# Fitting a minibinder to the sheet of NapD

The binder covers a β-sheet surface of the chaperone NapD from Pseudomonadota, where valines, an isoleucine and tyrosines lie among charged side chains. The 93-residue minibinder also pairs one strand with the target's C-terminal tail. Nothing here is measured: the structures are predicted, and each effect is judged by a computed rating of the interface.

Target sequence: MRIASLVVRAKPEHFAELNETLGEIPGVEVHGASAENGRMVLCIEDGEGYSITDSILAVSLAEHVLGATLAYEYTDEGLELLEA

Starting binder: LHELRRFMKNAVREFIRNGGPPGFFELSDDVMAFVHERGGRVFHNVFIFSPEEVTERTIRFMRNMGFQLAARTDEFVSFFMVSDSAEEILRRL

The predicted pose of the binder on its target:
Amino acid sequence: MRIASLVVRAKPEHFAELNETLGEIPGVEVHGASAENGRMVLCIEDGEGYSITDSILAVSLAEHVLGATLAYEYTDEGLELLEA
Amino acid sequence: LHELRRFMKNAVREFIRNGGPPGFFELSDDVMAFVHERGGRVFHNVFIFSPEEVTERTIRFMRNMGFQLAARTDEFVSFFMVSDSAEEILRRL
């Protein structure tokens, strides 16, 4: 089992559209958003027929996404510390 | 930190009361939590979008509660805890 979480920056006026378009990317679920700070939190899970790495890239390249930063990546072997 | 601890407890309580659907919780515009279940495990994720306010004392406090530092960036700091049981997470908090 592999799970990644991303923090996406975007303008709040696009959140409704992004909830739909990001949720269509394989393995991606949008979990919540902060309109005041222009941030969305989403999670990406391993699955069949796609690469979790490709889904992460697709989020970062999606229309209206100003940036995407990996918040955690968990596997059955453990958590990887992410520093930038 | 007392307010943060209570927030993290309440997020888990709501997750349990609701029967385990994923839950997104906000303490403020800068502090959020997500609680969800996957693969027989419960995940408690805390996001602090004011990284300059996260001190070594904050990190030590979170680690004492059972969280691991997951990401530290210019935009946010995230913490992560996983358990087989939401009740165990609540007991630790």

Each variant carries one binder mutation and is compared with the incumbent, the best design so far.

## The tyrosine patch and the tail

The mutation p.Phe80Tyr adds a hydroxyl to a ring resting against target Tyr72, Tyr74 and Leu79. The variant draws level in the prediction, so the start remains the incumbent. Tyr80 keeps both tyrosine contacts but loses Leu79, and its hydroxyl appears to add nothing useful.

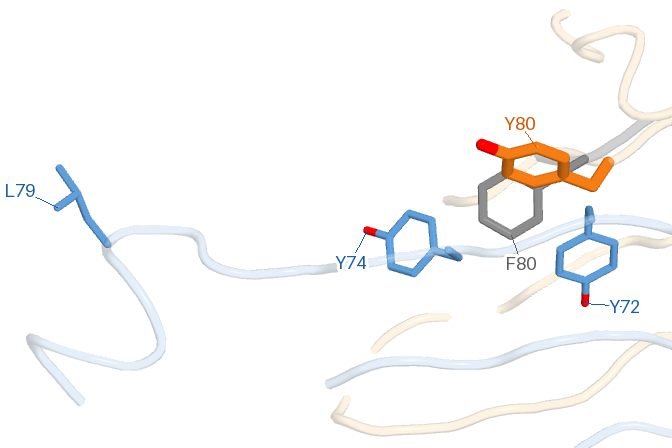
The p.Phe80Tyr site, with the old side chain gray, the new one orange, and target Tyr72, Tyr74 and Leu79 blue. Dashes in these pictures mark polar contacts in a single prediction; some don't hold up in repeat predictions, and the text doesn't count them.

In binder strand 4, p.Gln68Phe replaces a glutamine lying against target Leu79. This variant is a far poorer predicted binder. It cannot be placed reliably on NapD, so contacts offer no explanation, though a rigid ring may fit badly beside the tail.

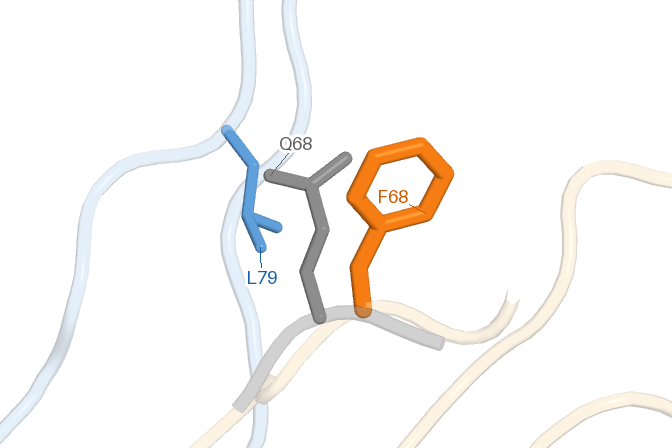
The p.Gln68Phe variant overlaid on the incumbent's pose, beside target Leu79.

Binder Arg41, in strand 3, makes a hydrogen bond to target Tyr74 and a salt bridge to Asp76. With p.Arg41Lys, predicted binding is essentially unchanged. Lysine only grazes target Met1 and Tyr74, suggesting that those polar links are dispensable.

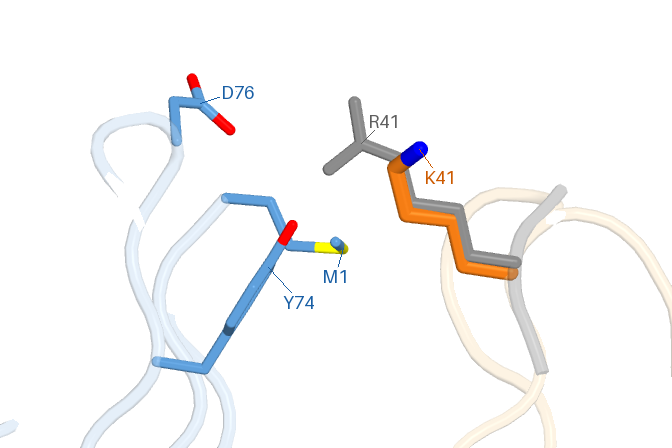
The p.Arg41Lys site with target Met1, Tyr74 and Asp76.

## Across the sheet face

In strand 1, p.Phe24Gln puts an amide in place of a ring covering target Gly32 and Val41. The variant comes out far behind in the prediction. No dependable complex emerges, perhaps because glutamine cannot supply the broad nonpolar cover that a glycine and a valine invite.

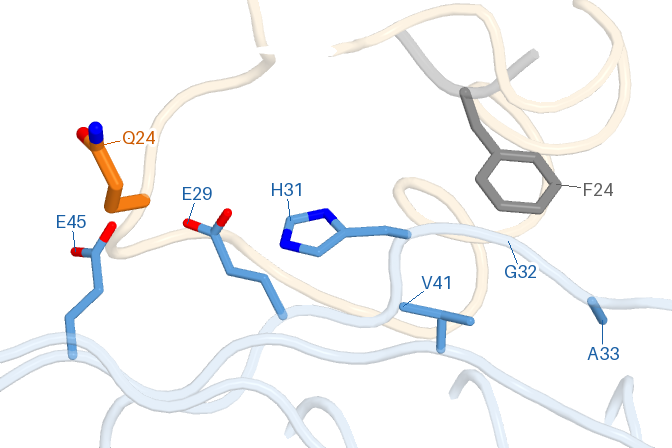
The p.Phe24Gln variant on the incumbent's pose, near target Gly32, Ala33 and Val41.

The loop mutation p.Gly39Ser alters a residue that just brushes target Met1. Variant and incumbent tie by the score. Serine lightly touches target Met1 and Glu45, apparently too little to matter.

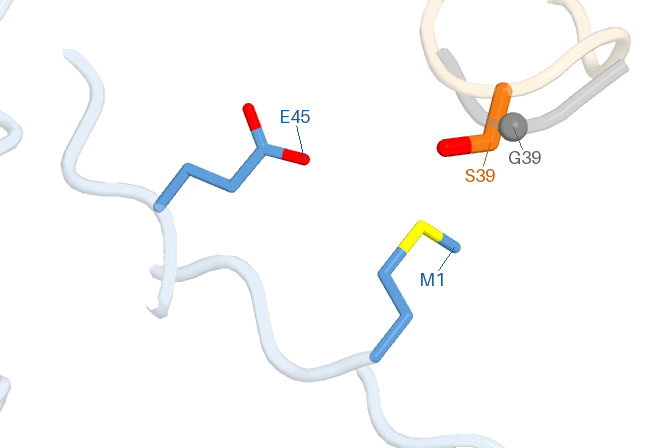
The p.Gly39Ser site with target Met1 and Glu45.

Binder Ser78, in strand 5, hydrogen-bonds to the backbone of target Ala71. The p.Ser78Leu variant underperforms severely in silico, and its position on the target is uncertain. Leucine has no hydroxyl to make that bond and probably needs more room than the site offers.

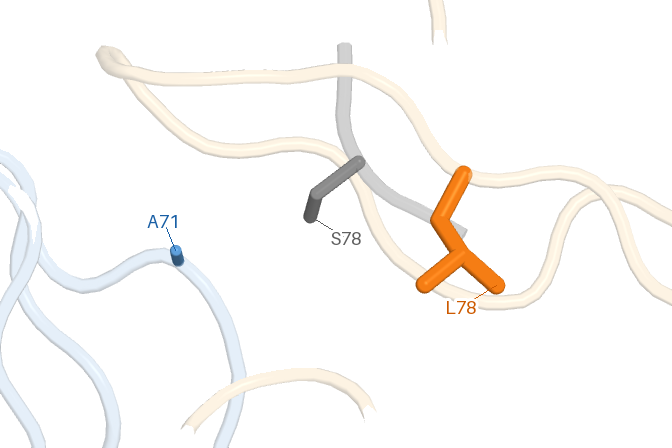
The p.Ser78Leu variant overlaid on the incumbent's pose, beside target Ala71.

With p.Phe24Glu, a carboxylate replaces the ring over target Gly32 and Val41. The variant is predicted to bind far worse and has no trustworthy placement. Since neutral glutamine also fares badly, loss of the nonpolar ring is a likelier cause than charge alone.

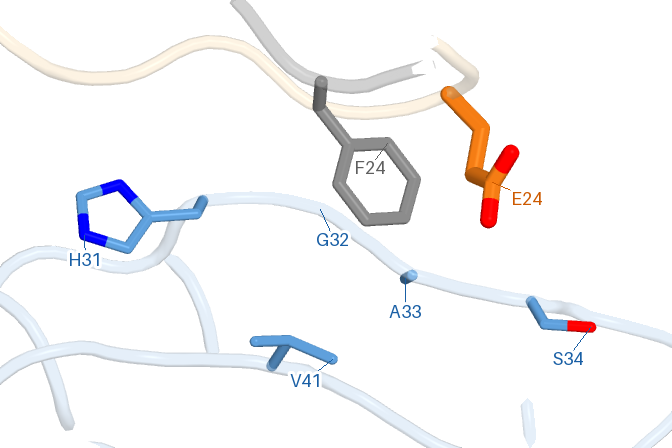
The p.Phe24Glu variant on the incumbent's pose, near target Gly32, Ser34 and Val41.

In strand 5, p.Phe80Leu removes the ring that meets target Tyr72, Tyr74 and Leu79. The variant is a better predicted binder and becomes the incumbent. Leu80 touches Tyr72 and Leu79, while binder His36, Phe43 and Thr73 gain contacts with target Cys43, Tyr72 and Thr69, respectively. A side chain smaller than phenylalanine or tyrosine may let the surrounding surfaces settle together.

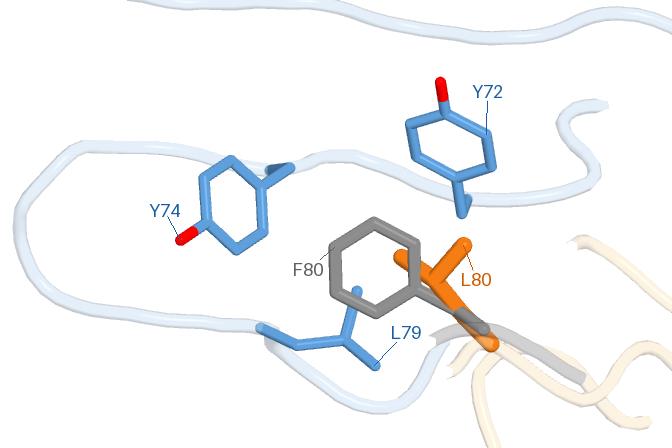
The p.Phe80Leu site with target Tyr72, Tyr74 and Leu79.

## The polar rim

Binder Asp29 sits in a loop near the like-charged target Glu36 and makes a backbone hydrogen bond with target Asn37. Reversing its charge through p.Asp29Lys leaves predicted binding about the same. Lysine lies against Glu36 and the backbone bond persists, so the apparent repulsion probably costs little.

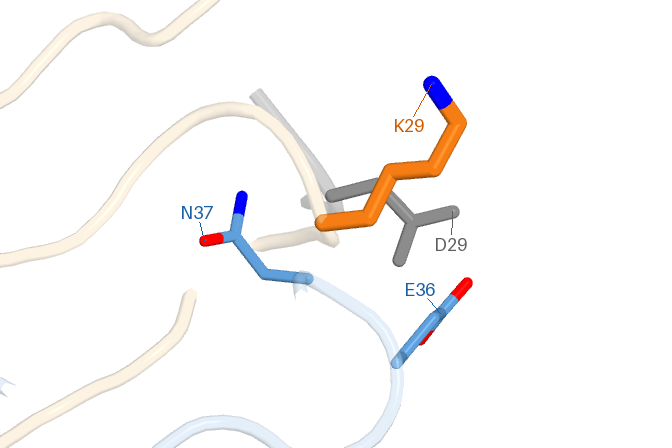
The p.Asp29Lys site with target Glu36 and Asn37.

The mutation p.Ser50Ala takes the hydroxyl from a loop residue with no lasting target contact. The prediction hardly moves. Alanine also stays clear of NapD, which likely explains the tie.

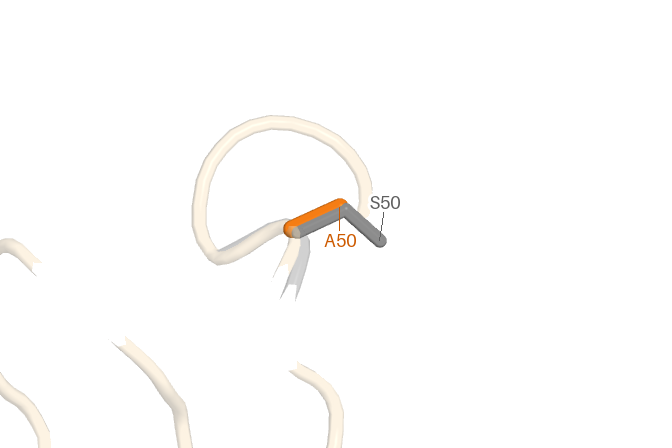
The p.Ser50Ala site, with no target residue near enough to draw.

In strand 2, p.Arg38Asn replaces an arginine that leans on target Ile3 and Glu45 and forms salt bridges with Glu29 and Glu45. By the score, the variant is greatly inferior. No reliable binding mode is found; asparagine presumably lacks both the reach and the charge that this acidic patch calls for.

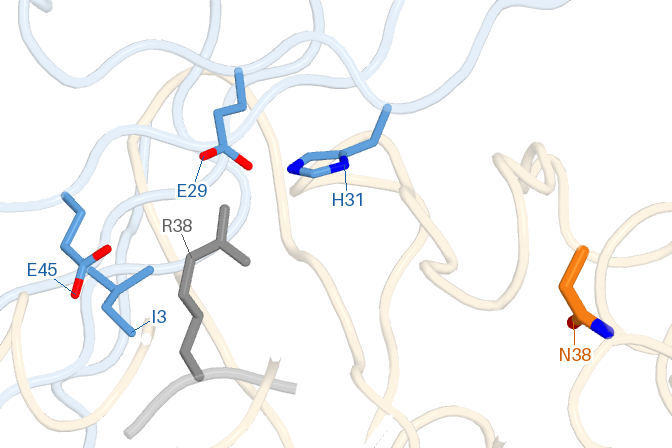
The p.Arg38Asn variant on the incumbent's pose, with target Ile3, Glu29, His31 and Glu45.

## The valine patch and neighbouring loops

Binder Phe76 reaches from a loop to target Val7, Thr69 and Ala71. The p.Phe76Leu variant matches the incumbent in silico. Leucine retains only Thr69, but shifts elsewhere, including a new hydrogen bond from binder Asn45 to target Ser5, may compensate.

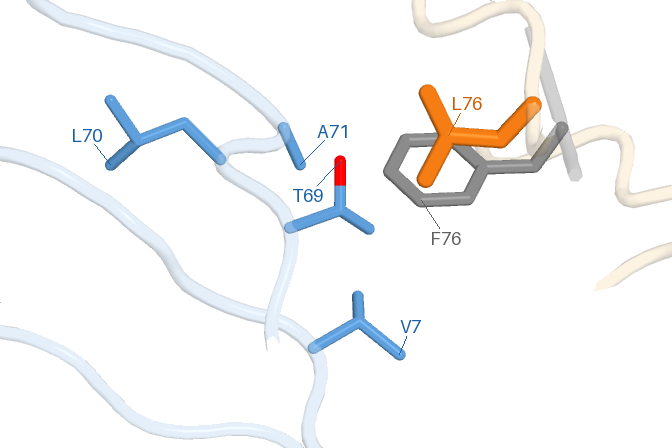
The p.Phe76Leu site with target Val7, Thr69, Leu70 and Ala71.

In strand 3, p.Phe47Trp enlarges a ring seated on target Val7, Val41 and Ala71. The variant comes out behind in the prediction. Tryptophan touches the same residues, so its partners do not explain the drop, although its bulk may strain the fit between the sheets.

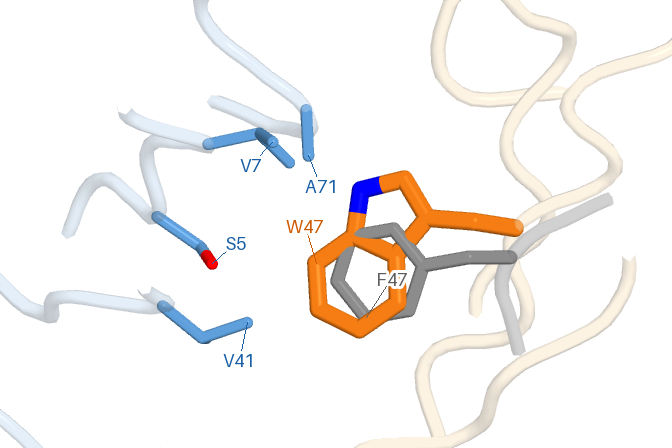
The p.Phe47Trp site with target Ser5, Val7, Val41 and Ala71.

The mutation p.Asp29Asn neutralizes the aspartate beside target Glu36 and Asn37. Predicted binding holds steady. The backbone bond to Asn37 survives, as it does with lysine, again suggesting that charge matters little here.

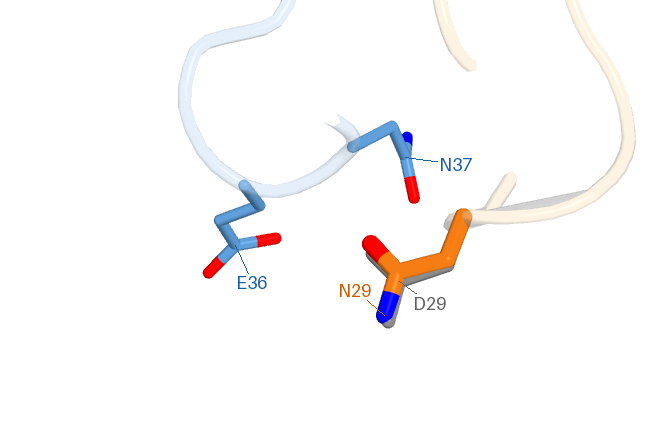
The p.Asp29Asn site with target Glu36 and Asn37.

With p.Glu75Asp, a loop side chain that salt-bridges target Arg9 and hydrogen-bonds to Thr69 is shortened. The two designs are comparable by the score. Aspartate loses the Thr69 bond but pairs with both Arg9 and Arg39 of the target, plausibly an even trade.

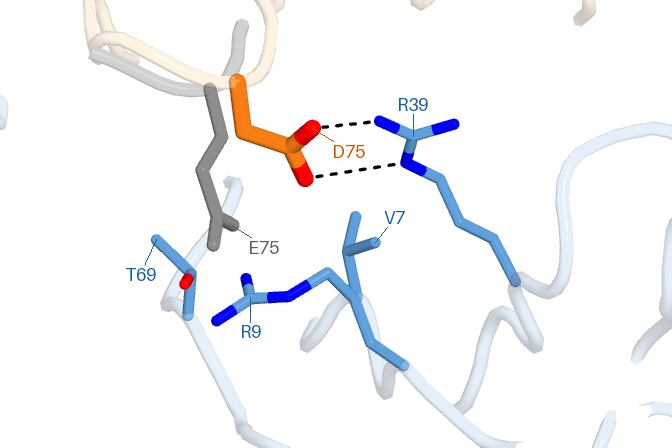
The p.Glu75Asp site with target Arg9, Arg39 and Thr69.

The mutation p.Phe47Ile substitutes a branched aliphatic side chain for the ring on target Val7, Val41 and Ala71. This variant outperforms the incumbent in silico and replaces it, carrying Leu80 forward. Ile47 only skims Val7 and Ala71, and binder Asp29 gains a backbone hydrogen bond with target Arg39. The order of isoleucine, then phenylalanine, then tryptophan suggests that space here is limited.

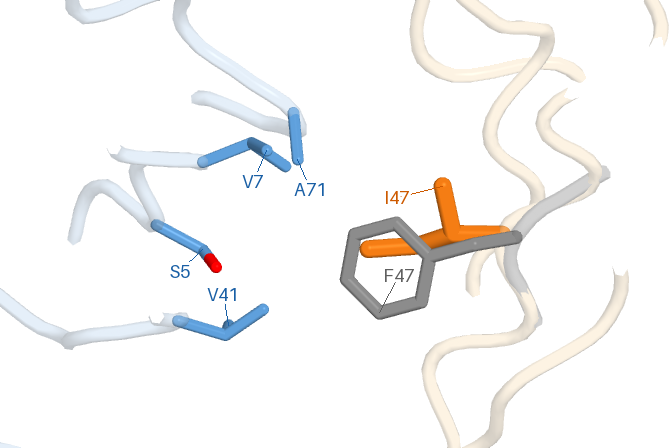
The p.Phe47Ile site with target Ser5, Val7, Val41 and Ala71.

## The flanks of the sheet

In strand 2, p.Phe34Val trims a side chain resting on target His31. The variant is predicted to bind far better and becomes the incumbent, retaining Ile47 and Leu80. Val34 touches target His31 and Val41, while binder Met32 shifts from target Ser34 to Arg39. Valine is compact and favors β-strands, and either property may help the binder seat itself.

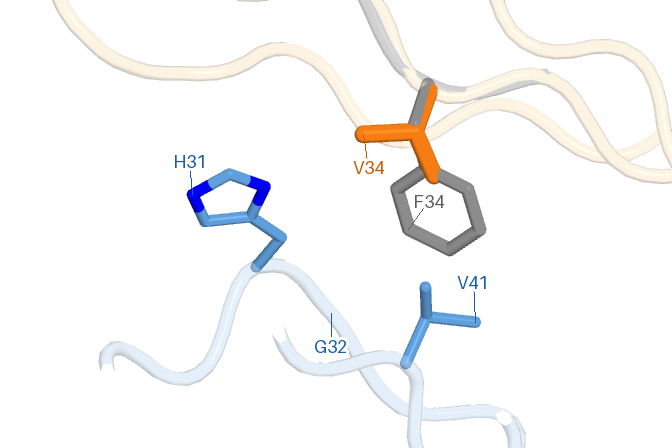
The p.Phe34Val site with target His31, Gly32 and Val41.

Binder Ala70, in strand 4, touches target Tyr72 and Leu79 and pairs its backbone with that of target Leu82. Enlarging it through p.Ala70Ile gives a much poorer predicted binder, so alanine stays. Isoleucine keeps those contacts and adds target Leu81, yet contacts rearrange at binder Asp29 and Met32. The extra bulk may shift the whole binder, at a cost that one more contact cannot repay.

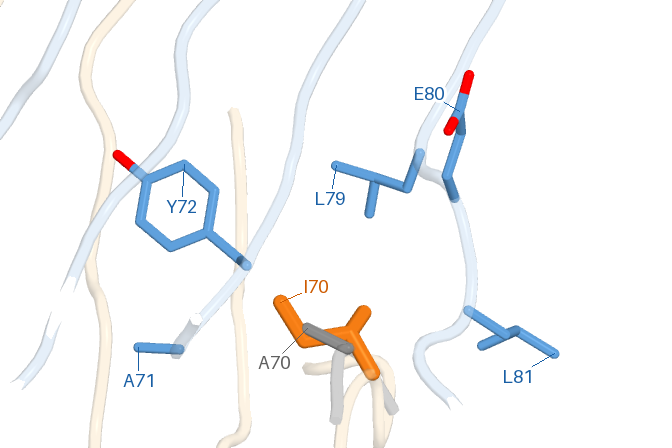
The p.Ala70Ile site with target Tyr72, Leu79 and Leu81.

## The whole interface

The best design overall combines p.Phe34Val, p.Phe47Ile and p.Phe80Leu, and is predicted to bind far better than the start.

Final binder: LHELRRFMKNAVREFIRNGGPPGFFELSDDVMAVVHERGGRVFHNVIIFSPEEVTERTIRFMRNMGFQLAARTDEFVSFLMVSDSAEEILRRL

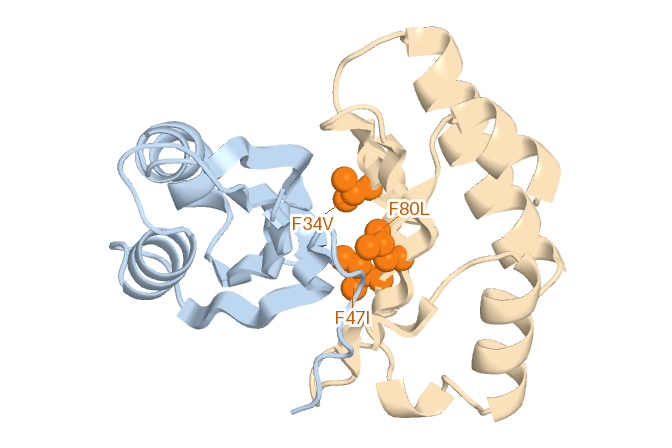
The final complex, with NapD pale blue, the binder pale orange, and the altered side chains Val34, Ile47 and Leu80 as orange spheres.

Against NapD, the predictions favor a binder that keeps an aromatic Phe24 over target Gly32 and Val41, a long, positive Arg38 at target Glu45, and a small Ser78 hydrogen-bonded to the backbone of target Ala71. Along the target's tail, they favor backbone pairing, with a small Ala70 and a flexible Gln68 on the binder. At binder positions 34, 47 and 80, they prefer valine, isoleucine and leucine, respectively, to aromatic rings.

Binder positions 29, 39, 41, 50, 75 and 76 tolerate the mutations tried, without predicted gain. The changes to avoid in the binder are polar replacements at 24, a short neutral residue at 38, and added bulk at 47, 68, 70 or 78. On this sheet, the predictions appear to reward side chains that fit the available space over those that simply touch more of the target.